# Editing a nanobody against a bacterial SH3 domain-containing protein

The target was an SH3 domain-containing protein from Gammaproteobacteria: MKLSLLKLEDKISTPMKILTVIKRHQSNYPHPISFKKGDILSVGRRDEEYEGWLRVTTKDGNEGWAPEQYINVRSRYGIAMENYCAKELDTYVGEQLLVLHELNEWVWVKNSNERCGWVPLKTTK

The starting nanobody, numbered sequentially along its chain, was: QVQLVESGGGLVQAGDSLRLSCAASGRTDSIEVMGWFRQAPGKERERVASILVAVGLADYADSVKGRFTISRDNAKRTLYLQMNTLKPEDTAVYYCAAKREGEPFYWGQGTQVTVSS

Backbone model:
């Protein structure tokens, strides 16, 4: 997985943010989608629980949720504006997570094992 | 439900061409991706070619680029795979596949393609 280098450098220029897990998160997506800037995606429904997440299908037929901010939507399809990976992290209560990016009530974080992934903001404090 | 039926497989010699067809029936109105996969003996099933239905955009595995062409007819219920310049390593069972939002892939029964040298 890789965010654009410019986006990572922008995040590094802000104060570090550490969150503590208060509720265990376990991923339901064993094969997370990913796409690269410029990829064409089929665009479906919006998530009803978390605002700003679109259901997308990649050209290989994999399906998942992606932030609307990363997609230029054209009716039933869209063009990826950013590289993206939908990987989530499994967490445990009390775990400390380094916040790299916050979007649409989720955070892209790094854990103590150097693994990155999405975690719902509400499962942290 | 989506039903997929492949046809057009057979035994051919290296360098020959072959055209596979896939007839789709059932709830085809919301298919997002269609494609061809293949599985050689002792190997995992691999994607050969696919189409994003909303835009008609085709994509190909590197091993078949320039030799294979995926297409759909104007009625959009039949998927084709034109296979040119066939090689022995193209020998496999070829499967038609379709993806609807929120559902696992639908698969056809497969059609055998055998390319002899």
């Amino acid at each position: 997985m890789k965010l654009s280098l410019l986006k990572l450098e922008d995040k590094i220029s802000t104060p570090m943010k550490i969150l503590t897990v208060i509720k265990r998160h376990q991923s339901n997506y064993p094969h997370p989608i990913s796409f690269k800037k410029g990829d064409i995606l089929s665009v479906g429904r919006r998530d009803e629980e978390y605002e700003g997440w679109l259901r997308v299908t990649t050209k290989d037929g994999n399906e998942g949720w992606a932030p609307e901010q990363y997609i230029n939507v054209r009716s039933r399809y869209g063009i990826a504006m950013e590289n993206y990976c939908a990987k989530e992290l499994d967490t445990y209560v009390g775990e400390q997570l380094l916040v790299l990016h916050e979007l649409n009530e989720w955070v892209w974080v790094k854990n103590s094992n150097e693994r990155c992934g999405w975690v719902p903001l509400k499962t942290t404090k | 439900q989506v039903q997929l039926v492949e046809s057009g497989g057979g035994l051919v010699q290296a360098g020959d061409s072959l055209r596979l067809s896939c007839a789709a029936s059932g709830r085809t109105d919301s298919i997002e991706v269609m494609g061809w996969f293949r599985q050689a003996p002792g190997k995992e099933r691999e994607r050969v070619a696919s189409i994003l239905v909303a835009v008609g955009l085709a994509d190909y595995a590197d091993s078949v680029k320039g030799r294979f062409t995926i297409s759909r007819d104007n009625a959009k219920r039949t998927l084709y795979l034109q296979m040119n310049t066939l090689k022995p390593e193209d020998t496999a069972v070829y499967y038609c596949a379709a993806k609807r939002e929120g559902e696992p892939f639908y698969w056809g029964q497969g059609t055998q393609v055998t390319v002899s040298s």

All structures and outcomes here came from computational prediction, and none was measured in an assay.

## CDR2 and CDR3 on either side of the target's Lys59 loop

Design 1 combined p.Ser50Tyr and p.Asp59Thr, and was predicted to bind far less strongly than the starting nanobody, the first baseline. Binder Ser50 had hydrogen-bonded to the backbone of target Lys59, while binder Asp59 formed a salt bridge with its side chain. The variant could not be placed reliably. Crowding by tyrosine or loss of the charge could each have been responsible.

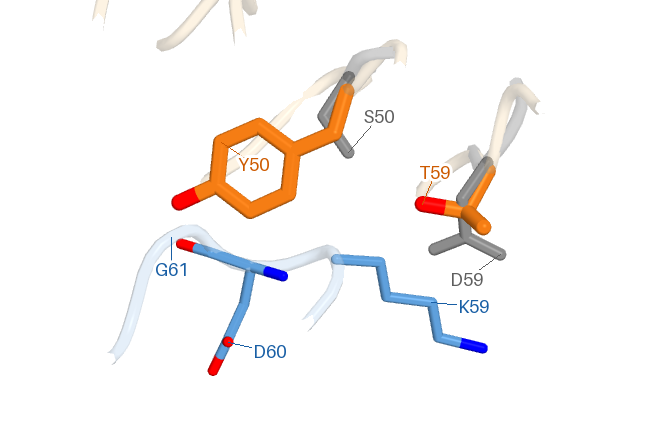
Edits p.Ser50Tyr and p.Asp59Thr overlaid on the earlier pose, with old side chains gray, new ones orange, and target Lys59, Asp60 and Gly61 blue. Here and below, any dashes link polar atoms that lie close in one sampled model; only those that persist from model to model count as bonds in the text.

Design 2, p.Glu101Trp, was a stronger predicted binder and became the baseline. Binder Glu101 had formed a salt bridge and a hydrogen bond with target Arg45, but sat near the like charge of target Glu63. Tryptophan instead lay across the target's strands, covering Ser42 to Gly44, Arg55 to Thr57, and Glu63. Broad packing and relief of repulsion probably outweighed the lost polar bonds.

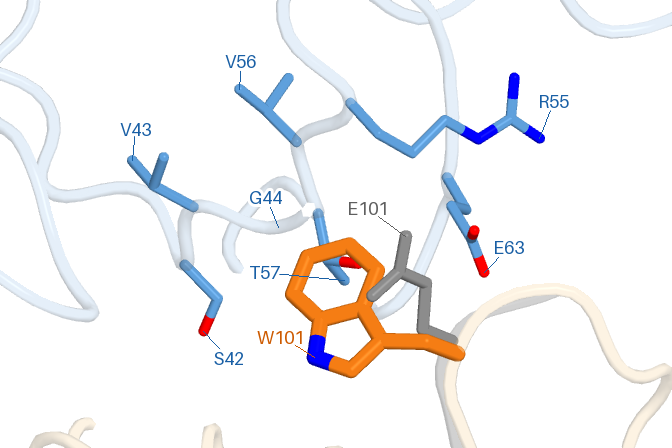
Edit p.Glu101Trp with target Ser42 to Gly44, Arg55 to Thr57, and Glu63.

In design 3, p.Asp59Glu greatly weakened the modelled interaction. Binder Asp59 had rested against target Lys59, and glutamate left no dependable pose. Since the charge was unchanged, side-chain length seemed to matter.

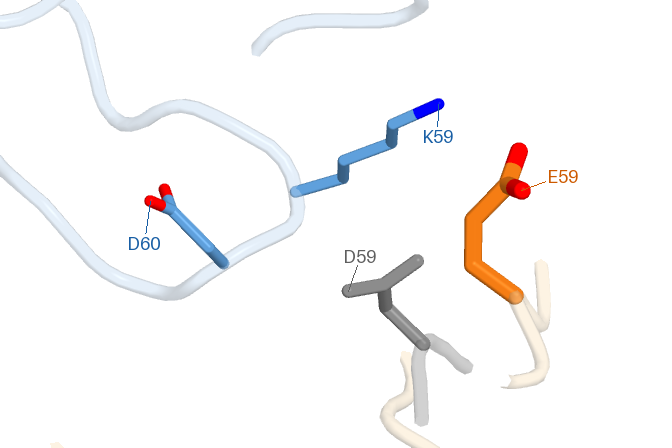
Edit p.Asp59Glu beside target Lys59 and Asp60.

The edit in design 4 was p.Gly102Ala, and the predicted hold was far looser. The backbone of binder Gly102 had hydrogen-bonded to target Glu63. Alanine could in principle keep that bond, so the contacts did not explain why the pose became uncertain.

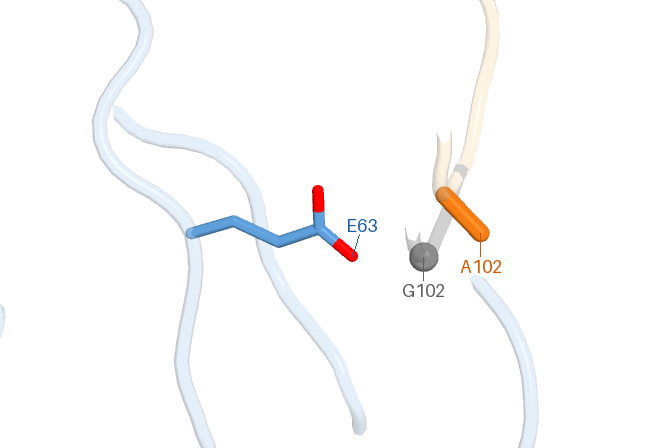
Edit p.Gly102Ala beside target Glu63.

## CDR2 position 52 and the CDR3 loop

With p.Leu52Ala in design 5, computed binding dropped sharply. Binder Leu52 had leaned on target Thr58 and Lys59. A methyl group was probably too small to fill that space, and no convincing complex emerged.

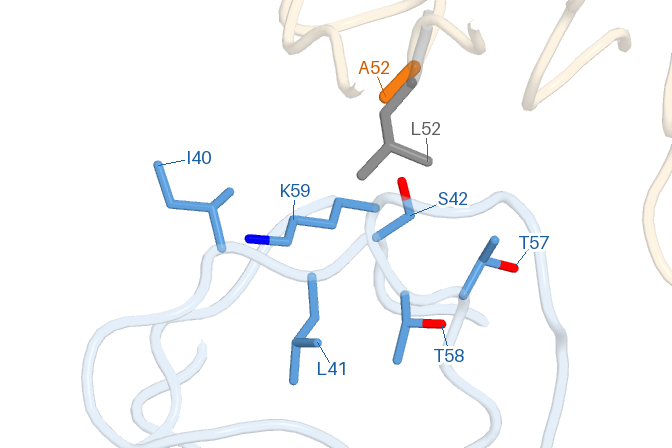
Edit p.Leu52Ala overlaid on the earlier pose, near target Ile40, Thr58 and Lys59.

Design 6, p.Leu52Trp, was predicted to bind about as strongly as the baseline, and leucine stayed. The indole still touched target Lys59, reached Ile40 and hydrogen-bonded to Ser42. Elsewhere, binder Val33, Val55 and Asp59 lost packing, so gains and losses may have cancelled.

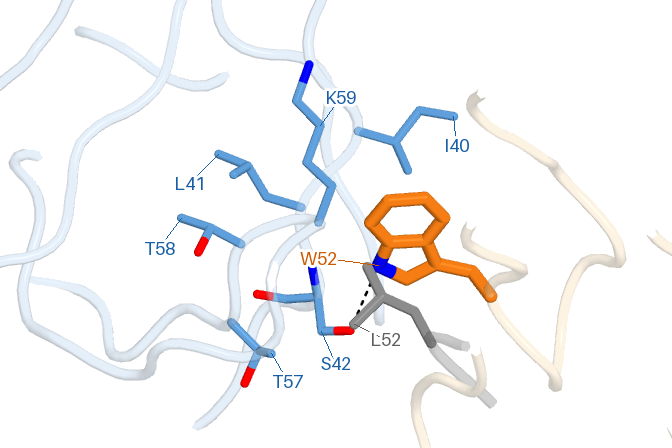
Edit p.Leu52Trp with target Ile40, Ser42 and Lys59.

Design 7, pairing p.Gly102Asp with p.Phe105Tyr, was a stronger binder in the prediction, and both edits were carried forward. Binder Asp102 kept the backbone bond to target Glu63 and added salt bridges to target Arg45 and Arg55, at the price of lying near Glu63's negative charge. Binder residue 105 only grazed the target before and after. The salt bridges were the likelier cause, though this pair could not separate the edits.

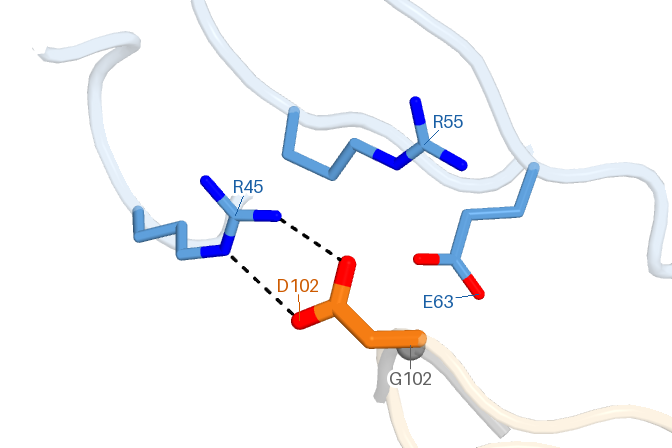
Edit p.Gly102Asp with target Arg45, Arg55 and Glu63.

In design 8, p.Leu52Glu severely weakened the predicted interaction. Binder Leu52 had been lying along target Thr57, Thr58 and Lys59, and the variant had no trustworthy placement. Despite the nearby lysine, partly burying a carboxylate there was probably costly.

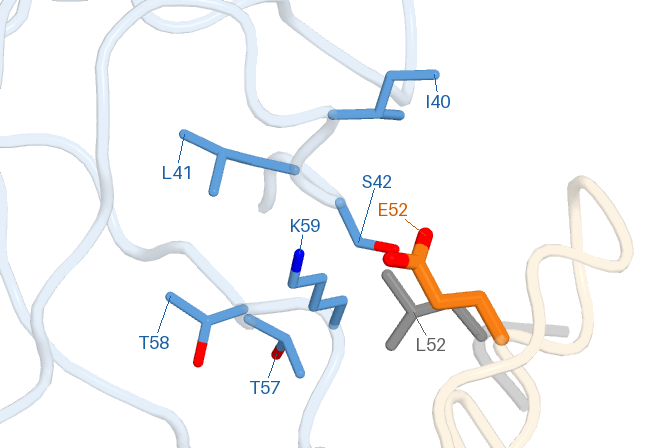
Edit p.Leu52Glu overlaid on the earlier pose, near target Thr57, Thr58 and Lys59.

## CDR1 and its neighbours around target Thr57

Design 9 introduced p.Glu32Val and p.Val33Pro; the modelled hold was tighter, making this the baseline. Binder residue 32 traded a hydrogen bond to target Ser42 for packing against Thr57. Binder Pro33 kept valine's contact with target Gly61 and also reached Thr57. Nonpolar cover for the threonine, perhaps with a stiffer loop, could explain the joint gain.

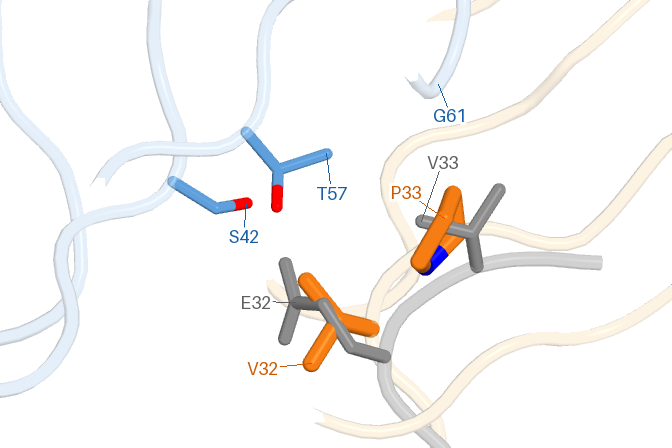
Edits p.Glu32Val and p.Val33Pro with target Ser42, Thr57 and Gly61.

Given p.Leu52Val and p.Asp102Leu in design 10, predicted binding fell steeply. Valine shortened a binder side chain that now touched target Leu41, Thr58 and Lys59, while leucine removed the charge paired with target Arg45. Either could have cost the design its well-defined pose.

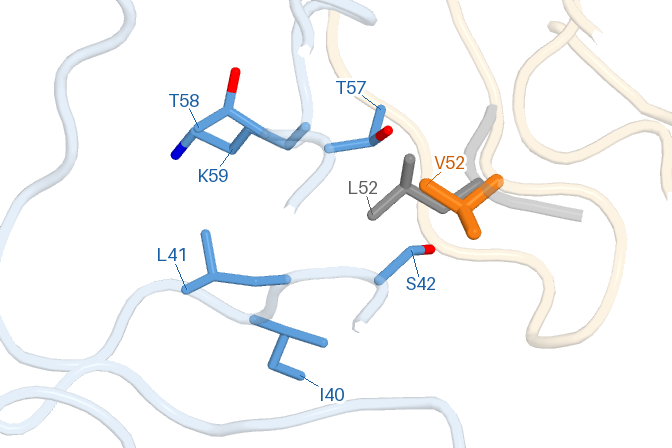
Edit p.Leu52Val overlaid on the earlier pose, near target Leu41, Thr58 and Lys59.

Design 11, with p.Pro33Ala and p.Leu52Arg, was expected to bind far less strongly than the baseline. Alanine removed the ring that met target Thr57 and Gly61, and arginine would have brought positive charge toward target Lys59. With the complex uncertain, both explanations remained guesses.

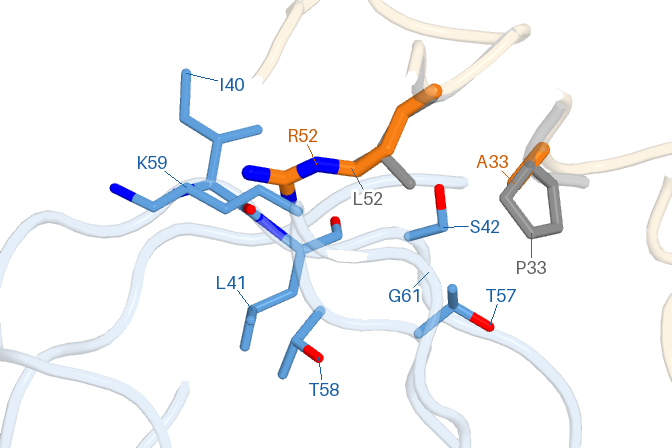
Edits p.Pro33Ala and p.Leu52Arg overlaid on the earlier pose, near target Thr57, Lys59 and Gly61.

Design 12, carrying p.Leu52Ile and p.Trp101Glu, was a much weaker predicted binder. It surrendered the tryptophan's broad contact with the target's strands and found no reliable position. That agreed with design 2, although isoleucine's different branching beside target Thr58 may also have hurt.

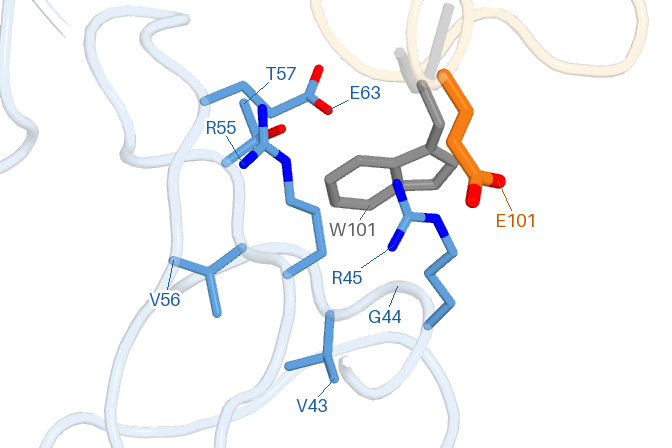
Edit p.Trp101Glu overlaid on the earlier pose, near target Arg45, Arg55 and Glu63.

In design 13, p.Leu52Phe and p.Lys99Ile greatly weakened the computed interaction. Isoleucine could not replace the salt bridge from binder Lys99 to target Glu63, and the binding mode was unresolved. Because position 52 had earlier tolerated tryptophan, the lost lysine was the more plausible cause, but it was not tested separately.

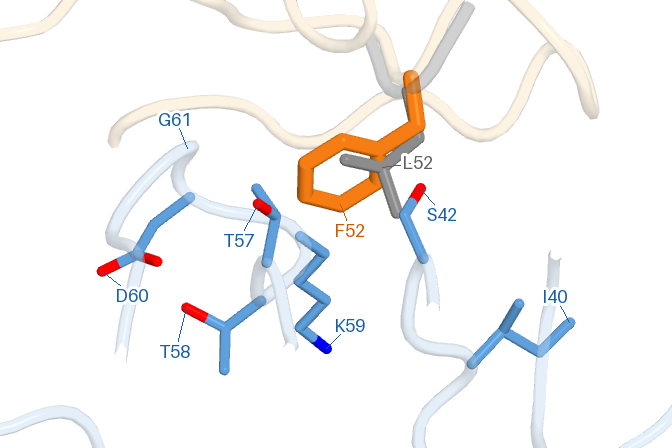
Edit p.Leu52Phe overlaid on the earlier pose, near target Ile40, Thr58 and Lys59.

## The target's loop backbone and Arg45

The edits in design 14 were p.Pro33Gln and p.Tyr105Phe, and the predicted hold was far looser. Binder Gln33 exchanged proline's packing for a hydrogen bond to the backbone of target Thr58. Binder Phe105 touched target Asp60 and Gly61, but lacked the bond to the Gly61 backbone that tyrosine made in this baseline. Binder Val32, Arg47 and Ser50 also lost contacts, suggesting a wider shift that the new bond could not repay.

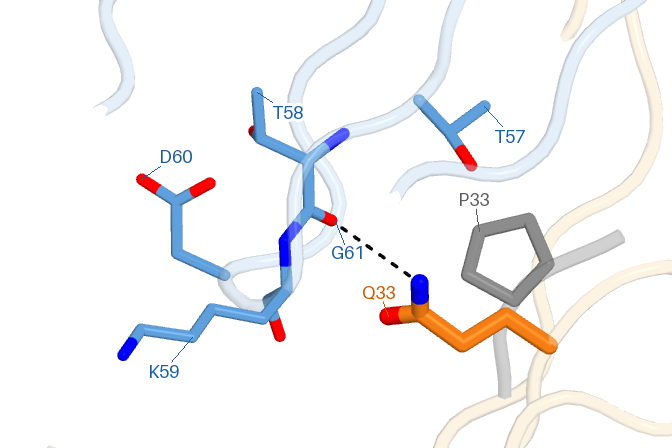
Edit p.Pro33Gln with target Thr57 to Gly61.

With p.Leu52Thr and p.Tyr105Met in design 15, modelled binding dropped heavily. Threonine offered less nonpolar surface to target Leu41, Thr58 and Lys59, and methionine had no hydroxyl for target Gly61. No credible pose remained, and either loss may have contributed.

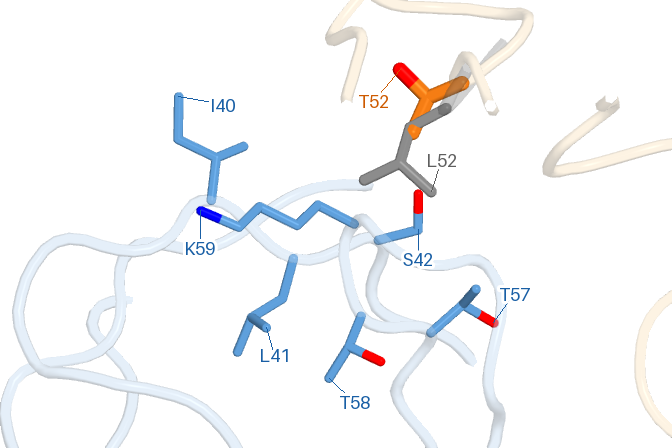
Edit p.Leu52Thr overlaid on the earlier pose, near target Leu41, Thr58 and Lys59.

Design 16 combined p.Val32Gln and p.Ser50Asp, and was predicted to bind much less strongly. A charged aspartate cannot donate a hydrogen bond, as binder Ser50 may have done to the backbone of target Lys59, and glutamine replaced a nonpolar contact with target Thr57. Either might explain why the nanobody could not be positioned with confidence.

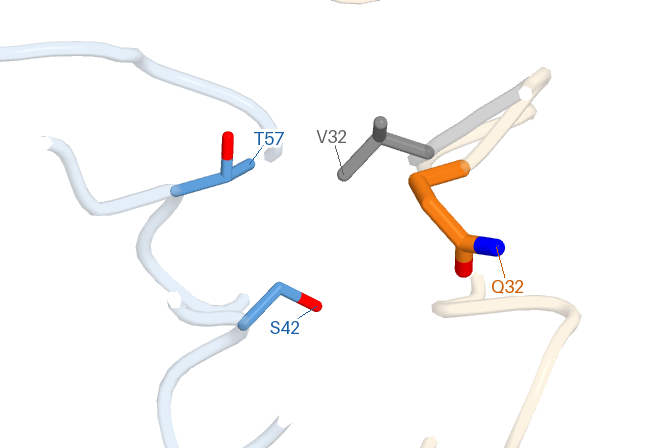
Edit p.Val32Gln overlaid on the earlier pose, near target Ser42 and Thr57.

Design 17, p.Asp102Gly, was a weaker predicted binder than the baseline. Glycine kept the backbone bond to target Glu63 but lost the salt bridge to target Arg45. This isolated the aspartate's contribution, suggesting that its attraction to the arginine outweighed repulsion from Glu63.

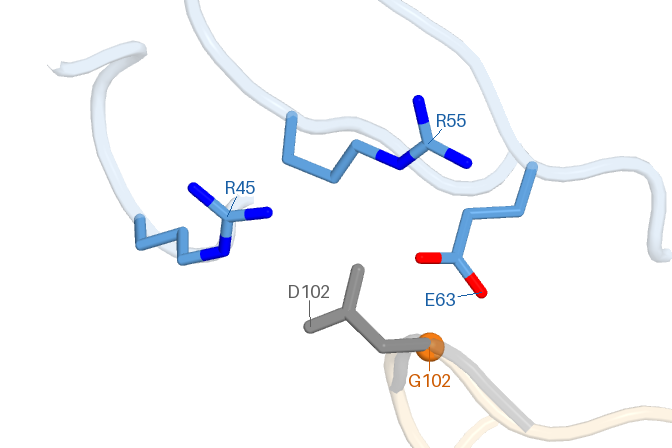
Edit p.Asp102Gly with target Arg45, Arg55 and Glu63.

In design 18, p.Ser50Arg drastically weakened the modelled interaction. A long cation replaced the small hydroxyl bonded to the backbone of target Lys59, leaving the pose in doubt. Together with the paired tyrosine and aspartate edits, this suggested a site with strict limits on size and hydrogen bonding.

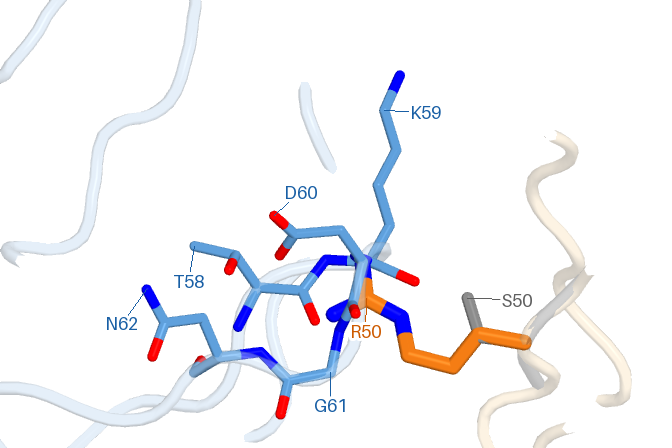
Edit p.Ser50Arg overlaid on the earlier pose, near target Thr58 to Asn62.

## The interface as a whole

The best overall was design 9, predicted to bind far more strongly than the starting nanobody. It carried p.Glu32Val, p.Val33Pro, p.Glu101Trp, p.Gly102Asp and p.Phe105Tyr.

Its sequence was: QVQLVESGGGLVQAGDSLRLSCAASGRTDSIVPMGWFRQAPGKERERVASILVAVGLADYADSVKGRFTISRDNAKRTLYLQMNTLKPEDTAVYYCAAKRWDEPYYWGQGTQVTVSS

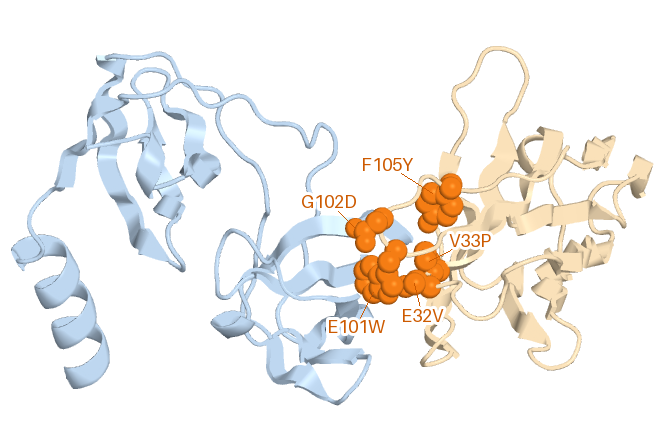
The whole final complex, with the target pale blue, the binder pale orange and side chains that differ from the start as orange spheres.

In the binder's CDR3, the predictions favored tryptophan at 101 spread across the target's strands, and aspartate at 102 facing target Arg45. Single edits supported both. Binder Lys99 paired with target Glu63, binder Tyr105 bonded to target Gly61, and the compact, nonpolar Val32 and Pro33 of CDR1 covered target Thr57, although the evidence for these came only from paired edits.

Around target Lys59, the predictions favored leaving CDR2 as it began: a small hydroxyl at 50, a sizeable hydrophobic side chain at 52 (leucine or tryptophan), and the short aspartate at 59. The binder residues they argued against most directly were arginine at 50, alanine or glutamate at 52, glutamate at 59 or 101, and alanine or, less severely, glycine at 102.